The target is the Fe-S cluster assembly iron-binding protein IscA from Nonomuraea.

Target sequence: MLTLTADAVAAIRDLTTQPETPPDTGLRIAASSTNGSGSSLELSVSGGPHPDDLILEPEGVRVYLEPAAASFLNDKTLDAEIEDDRPSFRIIPQT

Starting antibody Fv, with its heavy (H:) and light (L:) chains each numbered sequentially: VH: QVQLQESGPGLVKPSETLSLTCTVSGFSLSKYDLHWVRQAPGKGLEWLGVITKKGNTYYNTPFTSRLTISVDTSKNQFSLKLSSVTAADTAVYYCARTPLKSLDHWGQGTLVTVSS VL: EIVLTQSPDFQSVTPKEKVTITCRASQSIRFALHWYQQKPDQSPKLLIKHASVLESGIPSRFSGSGSGTDFTLTINSLEAEDAATYYCQQSYSDLWTFGQGTKLEIK

The predicted pose of the binder on its target:
Amino acid sequence: MLTLTADAVAAIRDLTTQPETPPDTGLRIAASSTNGSGSSLELSVSGGPHPDDLILEPEGVRVYLEPAAASFLNDKTLDAEIEDDRPSFRIIPQT
Amino acid sequence: QVQLQESGPGLVKPSETLSLTCTVSGFSLSKYDLHWVRQAPGKGLEWLGVITKKGNTYYNTPFTSRLTISVDTSKNQFSLKLSSVTAADTAVYYCARTPLKSLDHWGQGTLVTVSS
Amino acid sequence: EIVLTQSPDFQSVTPKEKVTITCRASQSIRFALHWYQQKPDQSPKLLIKHASVLESGIPSRFSGSGSGTDFTLTINSLEAEDAATYYCQQSYSDLWTFGQGTKLEIK
């Protein structure tokens, strides 16, 4: 199951808890079909799940996983770095 | 290392303009939201306002006609001007920055006394 | 304007006890609630961001919880250096506000 670091939780909450956003707004992770085999991922802010998305609420934040991404992320951790007040997400192995 | 430091006169006469400067180091001033917060003696924290990294300003309602926050990136400084001060403006003034809407670094604070 | 009301205003506590401080928002602010510690004659220090995320370097005896309108700061086993005033702050609106503060003293 995908896990999140504290920095990733803070970054997601910042991106998704705005007055103008739908209450189901979360981070969506999808597999990219460009640039090779299924290890390429695209992250976006989404107002709700797409059809067939896996819905997770780790640490109370909403995460939507496209099925192909969910399979890849099952043993991974989502981390974030904050540089110049801007989050940058990365995927790392679980230990 | 991220640092912020307030400077300015410690005594200001009533009806005059309070002017403070926050000098920063260890981060790019133009990439963060920059805040002023004050604390009257024995009282709680009062948010004054912000200048965002996009250059927009938002001021707390009681101060909208008297407060100006500005930035000078060439000097690594941002500043506060509060016009028409009274004794009620006597406080410790803090500058602070925000990553992701929390104030993670604060200056040491500077006491400003408004007195004749 | 979003008003934050803390409870209690003041608490005198014994070391090693569990301490709970609450913050109630006048409207839902989802997770946009942050906690600060201020010791006498010092600047505020960020403890908890986004309701429950512990800031780097803060001891694990501090924790935060809640969402929407009701939030809690917990100190699981109070230490002498935790004597301070604690403030909540919301960042949900463009006009930020602080709670009135909760002062903790050691018996």
């Amino acid at each position: 199951m995908l896990t999140l670091t504290a920095d990733a939780v803070a970054a997601i909450r910042d991106l998704t808890t705005q007055p103008e956003t739908p209450p189901d707004t979360g981070l969506r992770i999808a597999a990219s079909s460009t640039n090779g085999s299924g290890s390429s991922l695209e992250l976006s802010v989404s107002g709700g799940p797409h059809p067939d998305d896996l819905i997770l609420e780790p640490e109370g934040v909403r995460v939507y996983l496209e099925p192909a991404a969910a399979s890849f992320l099952n043993d991974k951790t989502l981390d974030a770095e904050i540089e110049d007040d801007r989050p940058s997400f990365r995927i790392i192995p679980q230990t | 290392q991220v640092q912020l430091q307030e400077s300015g006169p410690g005594l200001v006469k009533p009806s005059e303009t309070l002017s403070l400067t926050c000098t920063v180091s260890g981060f790019s001033l133009s990439k963060y939201d920059l805040h002023w917060v004050r604390q009257a003696p024995g009282k709680g924290l009062e948010w004054l306002g912000v200048i965002t990294k996009k250059g927009n300003t938002y001021y707390n309602t009681p101060f909208t006609s008297r407060l100006t926050i500005s930035v000078d990136t060439s000097k690594n400084q941002f500043s506060l001007k509060l016009s028409s001060v009274t004794a009620a403006d006597t406080a410790v003034y803090y500058c602070a920055r925000t990553p992701l809407k929390s104030l993670d670094h604060w200056g040491q604070g500077t006491l400003v006394t408004v007195s004749s | 304007e979003i008003v934050l009301t803390q409870s209690p205003d003041f608490q005198s506590v014994t070391p090693k006890e569990k301490v709970t401080i609450t913050c109630r928002a006048s409207q839902s602010i989802r997770f946009a609630l942050h906690w600060y510690q201020q010791k006498p004659d010092q600047s505020p220090k960020l403890l908890i961001k986004h309701a429950s995320v512990l800031e780097s370097g803060i001891p694990s005896r501090f924790s935060g919880s809640g969402s929407g309108t009701d939030f809690t700061l917990t100190i699981n086993s109070l230490e002498a250096e935790d004597a301070a005033t604690y403030y909540c702050q919301q960042s949900y609106s463009d006009l930020w506000t602080f709670g009135q503060g909760t002062k903790l003293e050691i018996k």

All structures and effects on binding described here come from computation, and none has been measured.

## Variant 1: L:Arg30Asn

L:Arg30, in CDR-L1, lies against the target's Thr17 and hydrogen-bonds to the backbone of its Pro23. Substituting asparagine leaves the binder's predicted hold on the target far looser than that of the starting design, which remains the incumbent, or best design so far.

The variant cannot be placed on the target with confidence, so its contacts are unknown. Asparagine can donate hydrogen bonds, but it is probably too short to reach the target loop as arginine does.

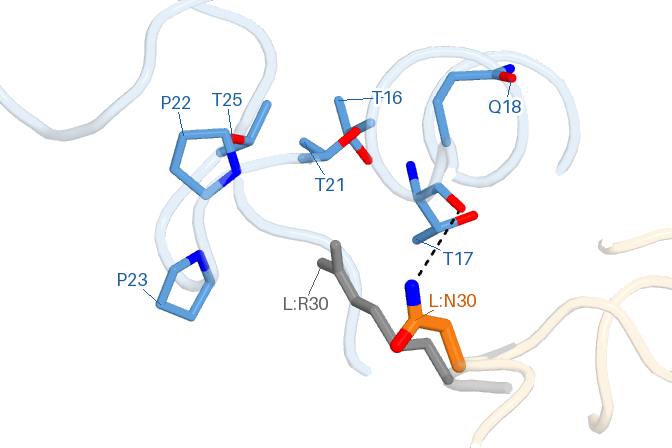
L:Arg30Asn is shown with the old side chain in gray, the new one in orange and target residues, including Thr17 and Pro23, in blue. Throughout, dashed lines are the polar contacts of just the one model drawn; only those that persist from model to model count as bonds in the text.

## Variant 2: H:Tyr32Phe and L:Ser52Phe

H:Tyr32, in CDR-H1, rests on the target's Asp84 and Asp85, while L:Ser52, in CDR-L2, hydrogen-bonds to its Arg13. In our computational screen, changing both to phenylalanine is predicted to weaken binding greatly.

No reliable model of the complex emerges. Each substitution removes a hydroxyl beside charged target residues, and the second also adds considerable bulk. Either or both could be responsible.

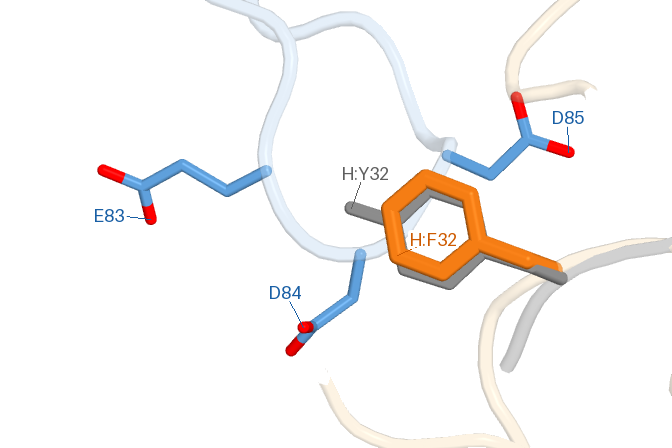
H:Tyr32Phe appears beside target Glu83, Asp84 and Asp85, with the variant laid onto the earlier design's pose.

## Variant 3: L:Phe31Tyr

The ring of L:Phe31, in CDR-L1, sits against the target's Arg13 and Gly60. With tyrosine in its place, the binder is expected to end up binding worse than the incumbent.

The variant's position on the target is uncertain. Tyrosine adds only a hydroxyl, which suggests that the tip of the ring lacks either room or a partner for a polar group.

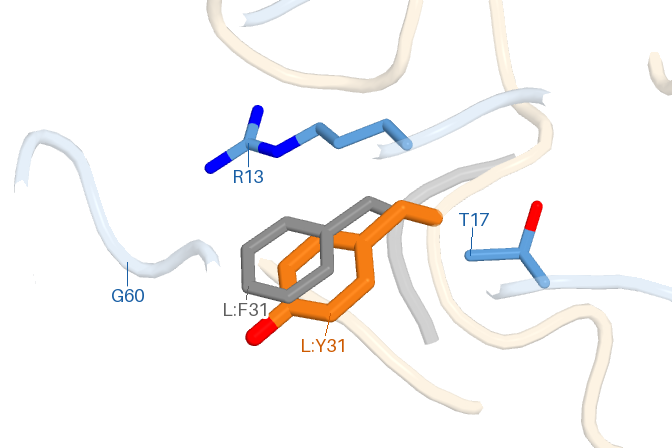
L:Phe31Tyr is shown with target Arg13, Thr17 and Gly60.

## Variant 4: H:Lys53His and H:Lys101His

Both lysines form salt bridges with the target, H:Lys53 in CDR-H2 with Asp85 and H:Lys101 in CDR-H3 with Asp14. With histidine at both positions, the computed affinity falls steeply.

The modelling settles on no dependable binding mode. Histidine is shorter than lysine and mostly uncharged at neutral pH, so it probably sustains neither salt bridge. The cost of each substitution cannot be separated.

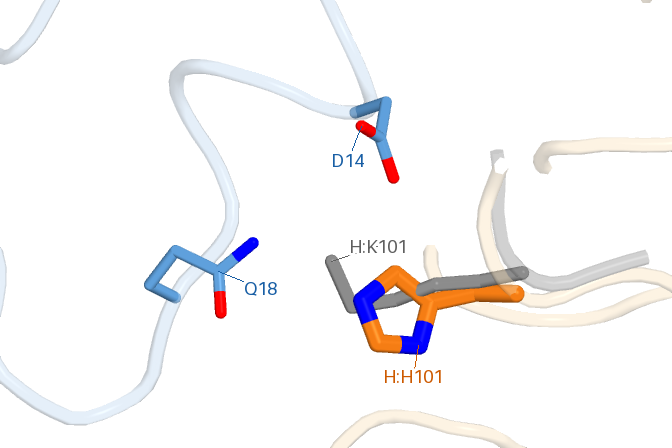
H:Lys101His appears near target Asp14 and Gln18, with the variant superimposed on the earlier design's pose.

## Variant 5: L:Arg30His

Histidine now replaces L:Arg30, the residue that reaches the target's Thr17 and the backbone of Pro23. This form of the binder is predicted to grip the target far less tightly than the incumbent.

There is no trustworthy structure from which to read new contacts. Like asparagine, histidine is polar but lacks arginine's length and steady positive charge, so polarity alone seems insufficient here.

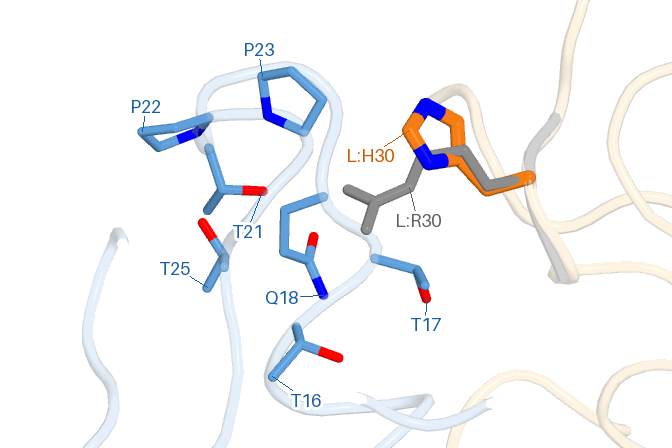
L:Arg30His is laid onto the earlier design's pose, among target residues including Thr16, Thr17, Thr21 and Pro23.

## Variant 6: L:Ser93Gly

L:Ser93, in CDR-L3, has no consistent contact with the target. Replacing it with glycine leaves the predicted hold much tighter than the incumbent's, and this variant becomes the new incumbent.

L:Gly93 only grazes the target's Pro19, too little to explain so large a gain. Glycine permits backbone angles that other residues disfavor, and it may help the neighboring L:Tyr92 settle against Pro19.

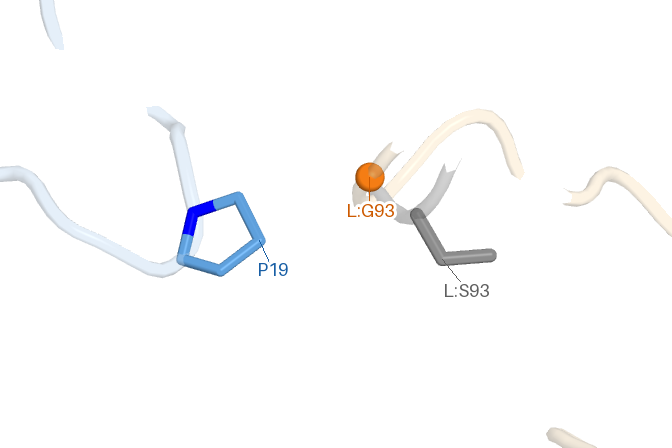
L:Ser93Gly is shown with target Pro19.

## Variant 7: L:Ser52Gln

In the incumbent, L:Ser52 hydrogen-bonds to the target's Arg13 and Glu59. Our computational screen predicts that glutamine here weakens binding sharply.

The variant finds no convincing fit on the target. Glutamine can form hydrogen bonds too, but its polar group lies farther from the backbone and may overshoot partners that serine meets at close range.

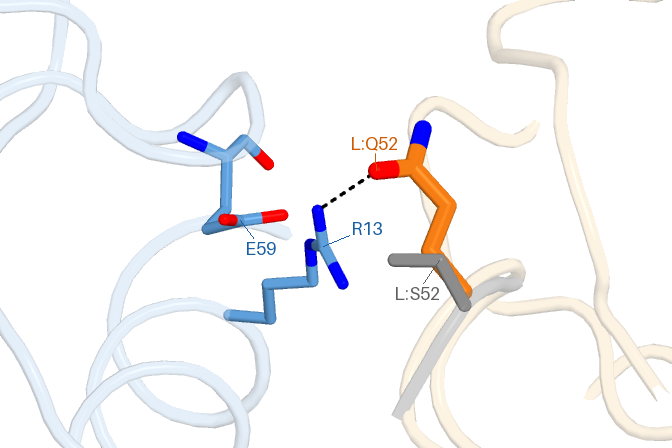
L:Ser52Gln is shown with target Arg13 and Glu59.

## Variant 8: L:Leu54Pro

L:Leu54 belongs to CDR-L2 but makes no lasting contact with the target. As for its proline substitution, the modelled binder ends up binding about as well as before, and the incumbent stays unchanged.

L:Pro54 does not engage the target either. Although proline restricts the backbone, the loop apparently accommodates it, with no benefit to the interface.

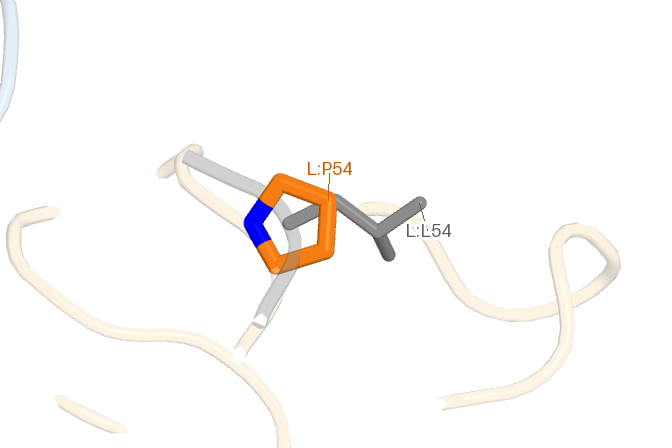
L:Leu54Pro is shown with no target residue close enough to be drawn.

## Variant 9: H:Tyr32Arg and H:Leu100Trp

H:Tyr32 lies against the target's Asp84 and Asp85. H:Leu100, in CDR-H3, nestles among the target's Ala11, Asp14 and Ile82, and its backbone hydrogen-bonds to Asp85. With arginine and tryptophan in their respective places, predicted affinity falls a long way.

The complex is too uncertain to interpret. Arginine might seem suited to the acidic loop, but it gives up the aromatic ring, and tryptophan may be too large for leucine's space. This pair does not show which matters more.

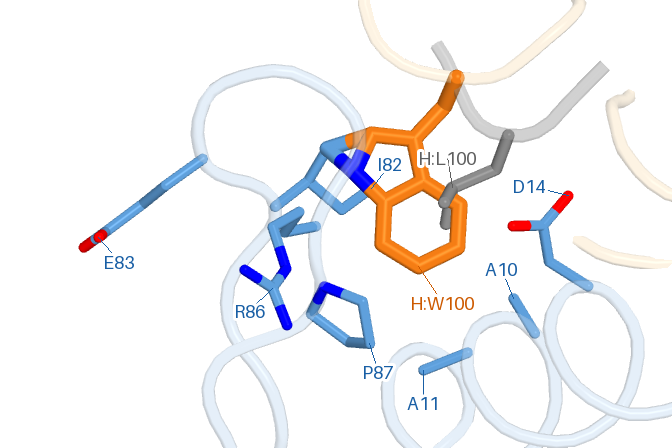
H:Leu100Trp is shown among target residues including Ala10, Ala11, Asp14, Ile82 and Pro87.

## Variant 10: L:Ser52Asn

Asparagine takes the place of L:Ser52, the hydrogen-bond partner of the target's Arg13 and Glu59. The L:Ser52Asn form of the binder is expected to grip the target much less tightly.

No well-defined complex results. Both amides, the shorter as well as the longer, fare badly here, which points to a need for serine's small size or the exact placement of its hydroxyl.

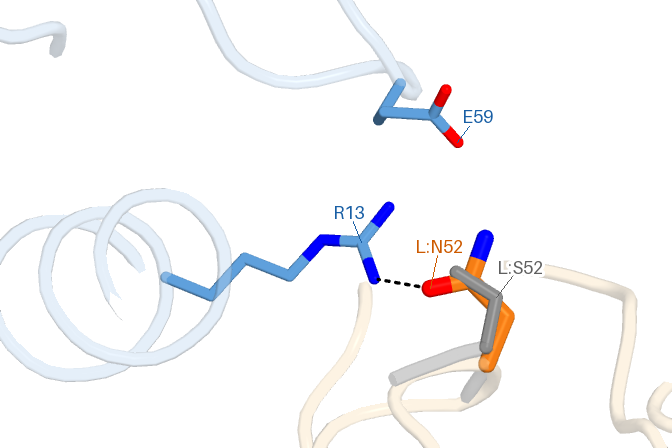
L:Ser52Asn is shown with target Arg13 and Glu59.

## Variant 11: H:Leu29Val and L:Asp94Asn

Neither H:Leu29, in CDR-H1, nor L:Asp94, in CDR-L3, is in regular contact with the target. Changing them to valine and asparagine leaves the computed hold tighter, and both substitutions join L:Gly93 in the incumbent.

The new residues make no steady target contact either, but contacts appear elsewhere: H:Lys53 hydrogen-bonds to the backbone of the target's Asp85, and H:Lys101 leans on its Gln18. Valine may subtly reposition the heavy-chain loops, while asparagine removes a negative charge from a binder facing an acidic target. Both explanations are inferences, and neither substitution can be credited alone.

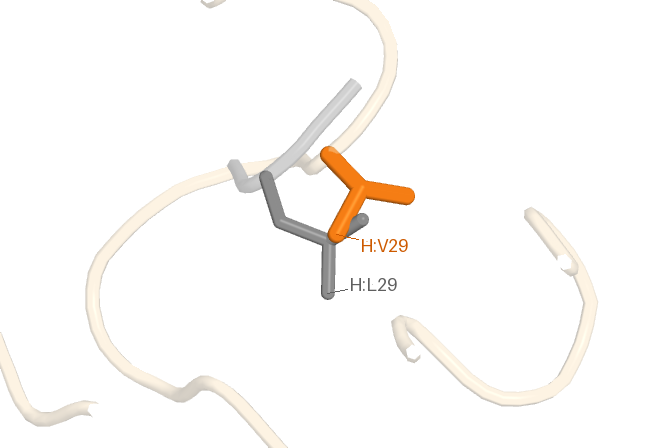
H:Leu29Val is shown with no target residue near enough to appear.

## Variant 12: H:Leu100Tyr

H:Leu100 now touches Ala10, Ala11 and Asp14 on the target's helix and Ile82 and Pro87 on its strands, and keeps its backbone hydrogen bond to Asp85. In the computational screen, tyrosine here is predicted to weaken binding severely.

The binder adopts a different pose. H:Tyr100 contacts the target's Asp7, Ala10, Ala11, Glu81, Ile82 and Pro87 and hydrogen-bonds to Asp14, but the backbone bond to Asp85 is gone. The ring probably cannot fit without displacing the binder, so one residue can gain contacts while the interface as a whole suffers.

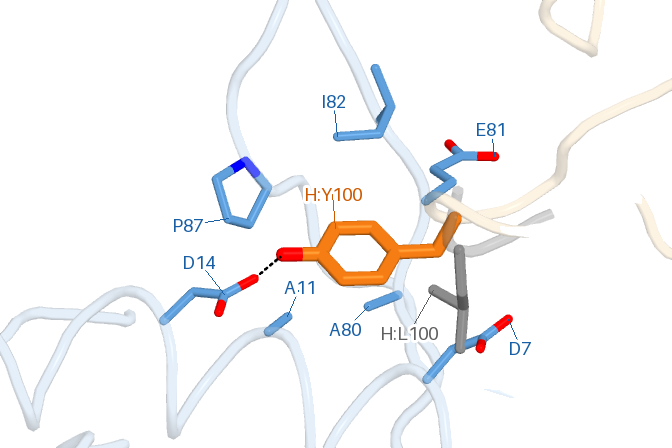
H:Leu100Tyr is shown near target residues including Asp7, Ala11, Asp14 and Ile82, with the old binder laid onto the new pose.

## Variant 13: H:Lys101Pro

H:Lys101 pairs its charge with the target's Asp14 and lies along its Gln18. Given proline instead, the binder ends up binding far worse in the prediction.

Its placement on the target is unresolved. Proline cannot form the salt bridge and may also bend CDR-H3 right beside H:Leu100, so both charge and loop shape could contribute.

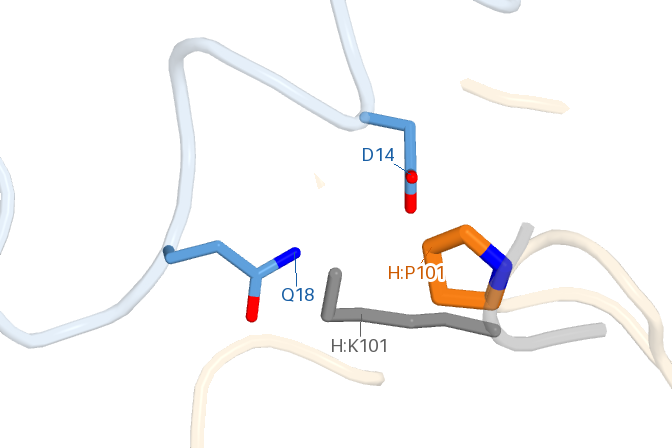
H:Lys101Pro is shown with target Asp14 and Gln18.

## Variant 14: H:Leu100Pro

Proline replaces H:Leu100, whose side chain fits between the target's helix and Ile82 and whose backbone bonds to Asp85. With this substitution, the modelled affinity drops far below the incumbent's.

The prediction gives no firm arrangement of the partners. Proline has less reach than leucine and no backbone amide hydrogen to donate, so it plausibly compromises both the packing and the hydrogen bond.

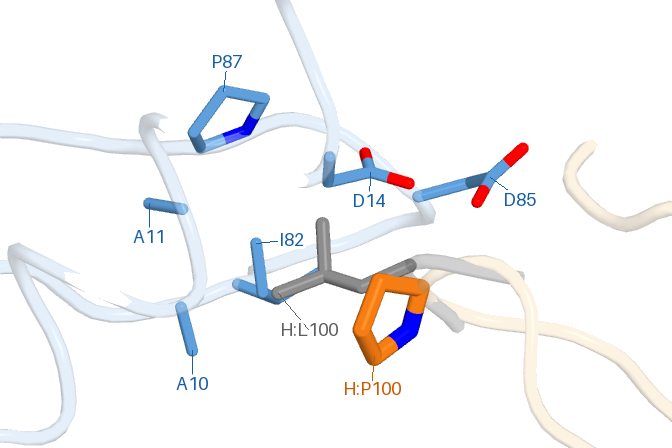
H:Leu100Pro is shown among target Ala10, Ala11, Asp14, Ile82, Asp85 and Pro87.

## Variant 15: H:Tyr32Asp and L:Arg30Gly

In the incumbent, H:Tyr32 rests on the target's Asp84 and Asp85 and hydrogen-bonds to the Asp84 backbone. L:Arg30 touches the target's Thr17 and bonds to the backbone of Thr16. The form with aspartate and glycine at these positions is predicted to grip far less tightly.

New contacts cannot be assigned with confidence. Aspartate would bring a negative charge to an acidic loop, and glycine removes the arginine side chain altogether. Either change could account for the loss.

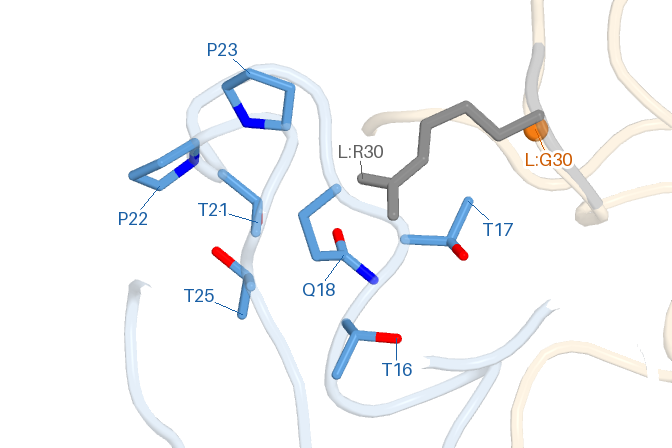
L:Arg30Gly is shown near target residues including Thr16, Thr17, Thr21 and Pro23.

## Variant 16: H:Pro99Thr

H:Pro99, in CDR-H3, only brushes the target's Ile82 and Asp85. Substituting threonine leaves the predicted hold tighter than the incumbent's, and the change is kept.

H:Thr99 sits against Ile82, although H:Lys53 loses its hydrogen bond to the Asp85 backbone. Threonine's branched side chain may meet the isoleucine better, and releasing proline's constraint may help the loop settle.

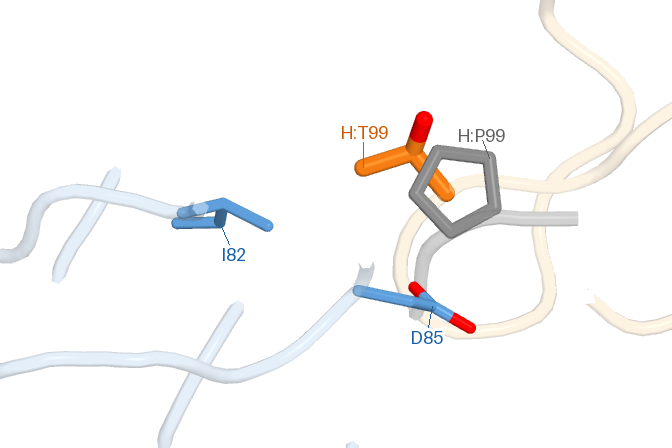
H:Pro99Thr is shown with target Ile82 and Asp85.

## What this target wants from a binder

The best design overall is variant 16, which carries H:Leu29Val, H:Pro99Thr, L:Ser93Gly and L:Asp94Asn. It has a confidently modelled interface and is predicted to bind far better than the starting design.

Final sequence: VH: QVQLQESGPGLVKPSETLSLTCTVSGFSVSKYDLHWVRQAPGKGLEWLGVITKKGNTYYNTPFTSRLTISVDTSKNQFSLKLSSVTAADTAVYYCARTTLKSLDHWGQGTLVTVSS VL: EIVLTQSPDFQSVTPKEKVTITCRASQSIRFALHWYQQKPDQSPKLLIKHASVLESGIPSRFSGSGSGTDFTLTINSLEAEDAATYYCQQSYGNLWTFGQGTKLEIK

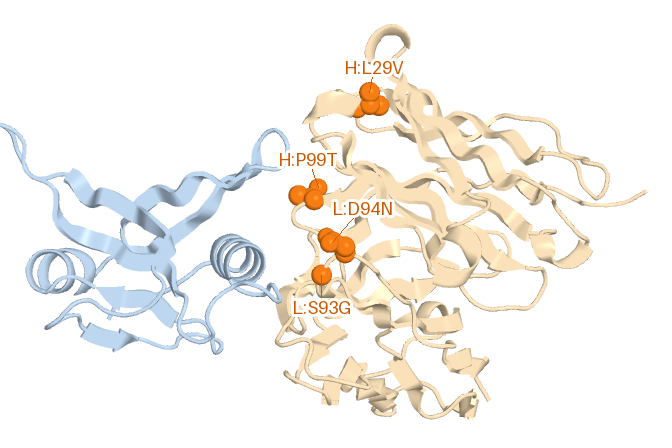
The whole final complex is shown with the target in pale blue, the binder in pale orange and the side chains that differ from the start as orange spheres.

In CDR-H3, the predictions favor a medium-sized aliphatic side chain, H:Leu100, between the target's helix and Ile82, with its backbone free to bond to Asp85. On either side, they favor the small, branched H:Thr99 against Ile82 and the long, positive H:Lys101 at Asp14. The target's acidic Asp84–Asp85 loop is met by the ring of H:Tyr32, which is only varied alongside other positions, and by a salt bridge from H:Lys31 to Asp84, which goes untested.

On the light chain, the predictions favor the long, positive L:Arg30 for the target backbone at Thr16 and Thr21, the plain aromatic L:Phe31 against Arg13 and Gly60, and the small hydroxyl side chain of L:Ser52 at Arg13. L:His50 and L:Val53 cover the target's helix and L:Tyr92 its Thr17–Pro19 stretch, though no variant tests them.

The predictions argue against large rings or proline at H:100, proline at H:101, shorter residues at L:30, an added hydroxyl at L:31 and larger side chains at L:52. They favor keeping the main contact residues and adjusting nearby loop positions that touch the target little or not at all.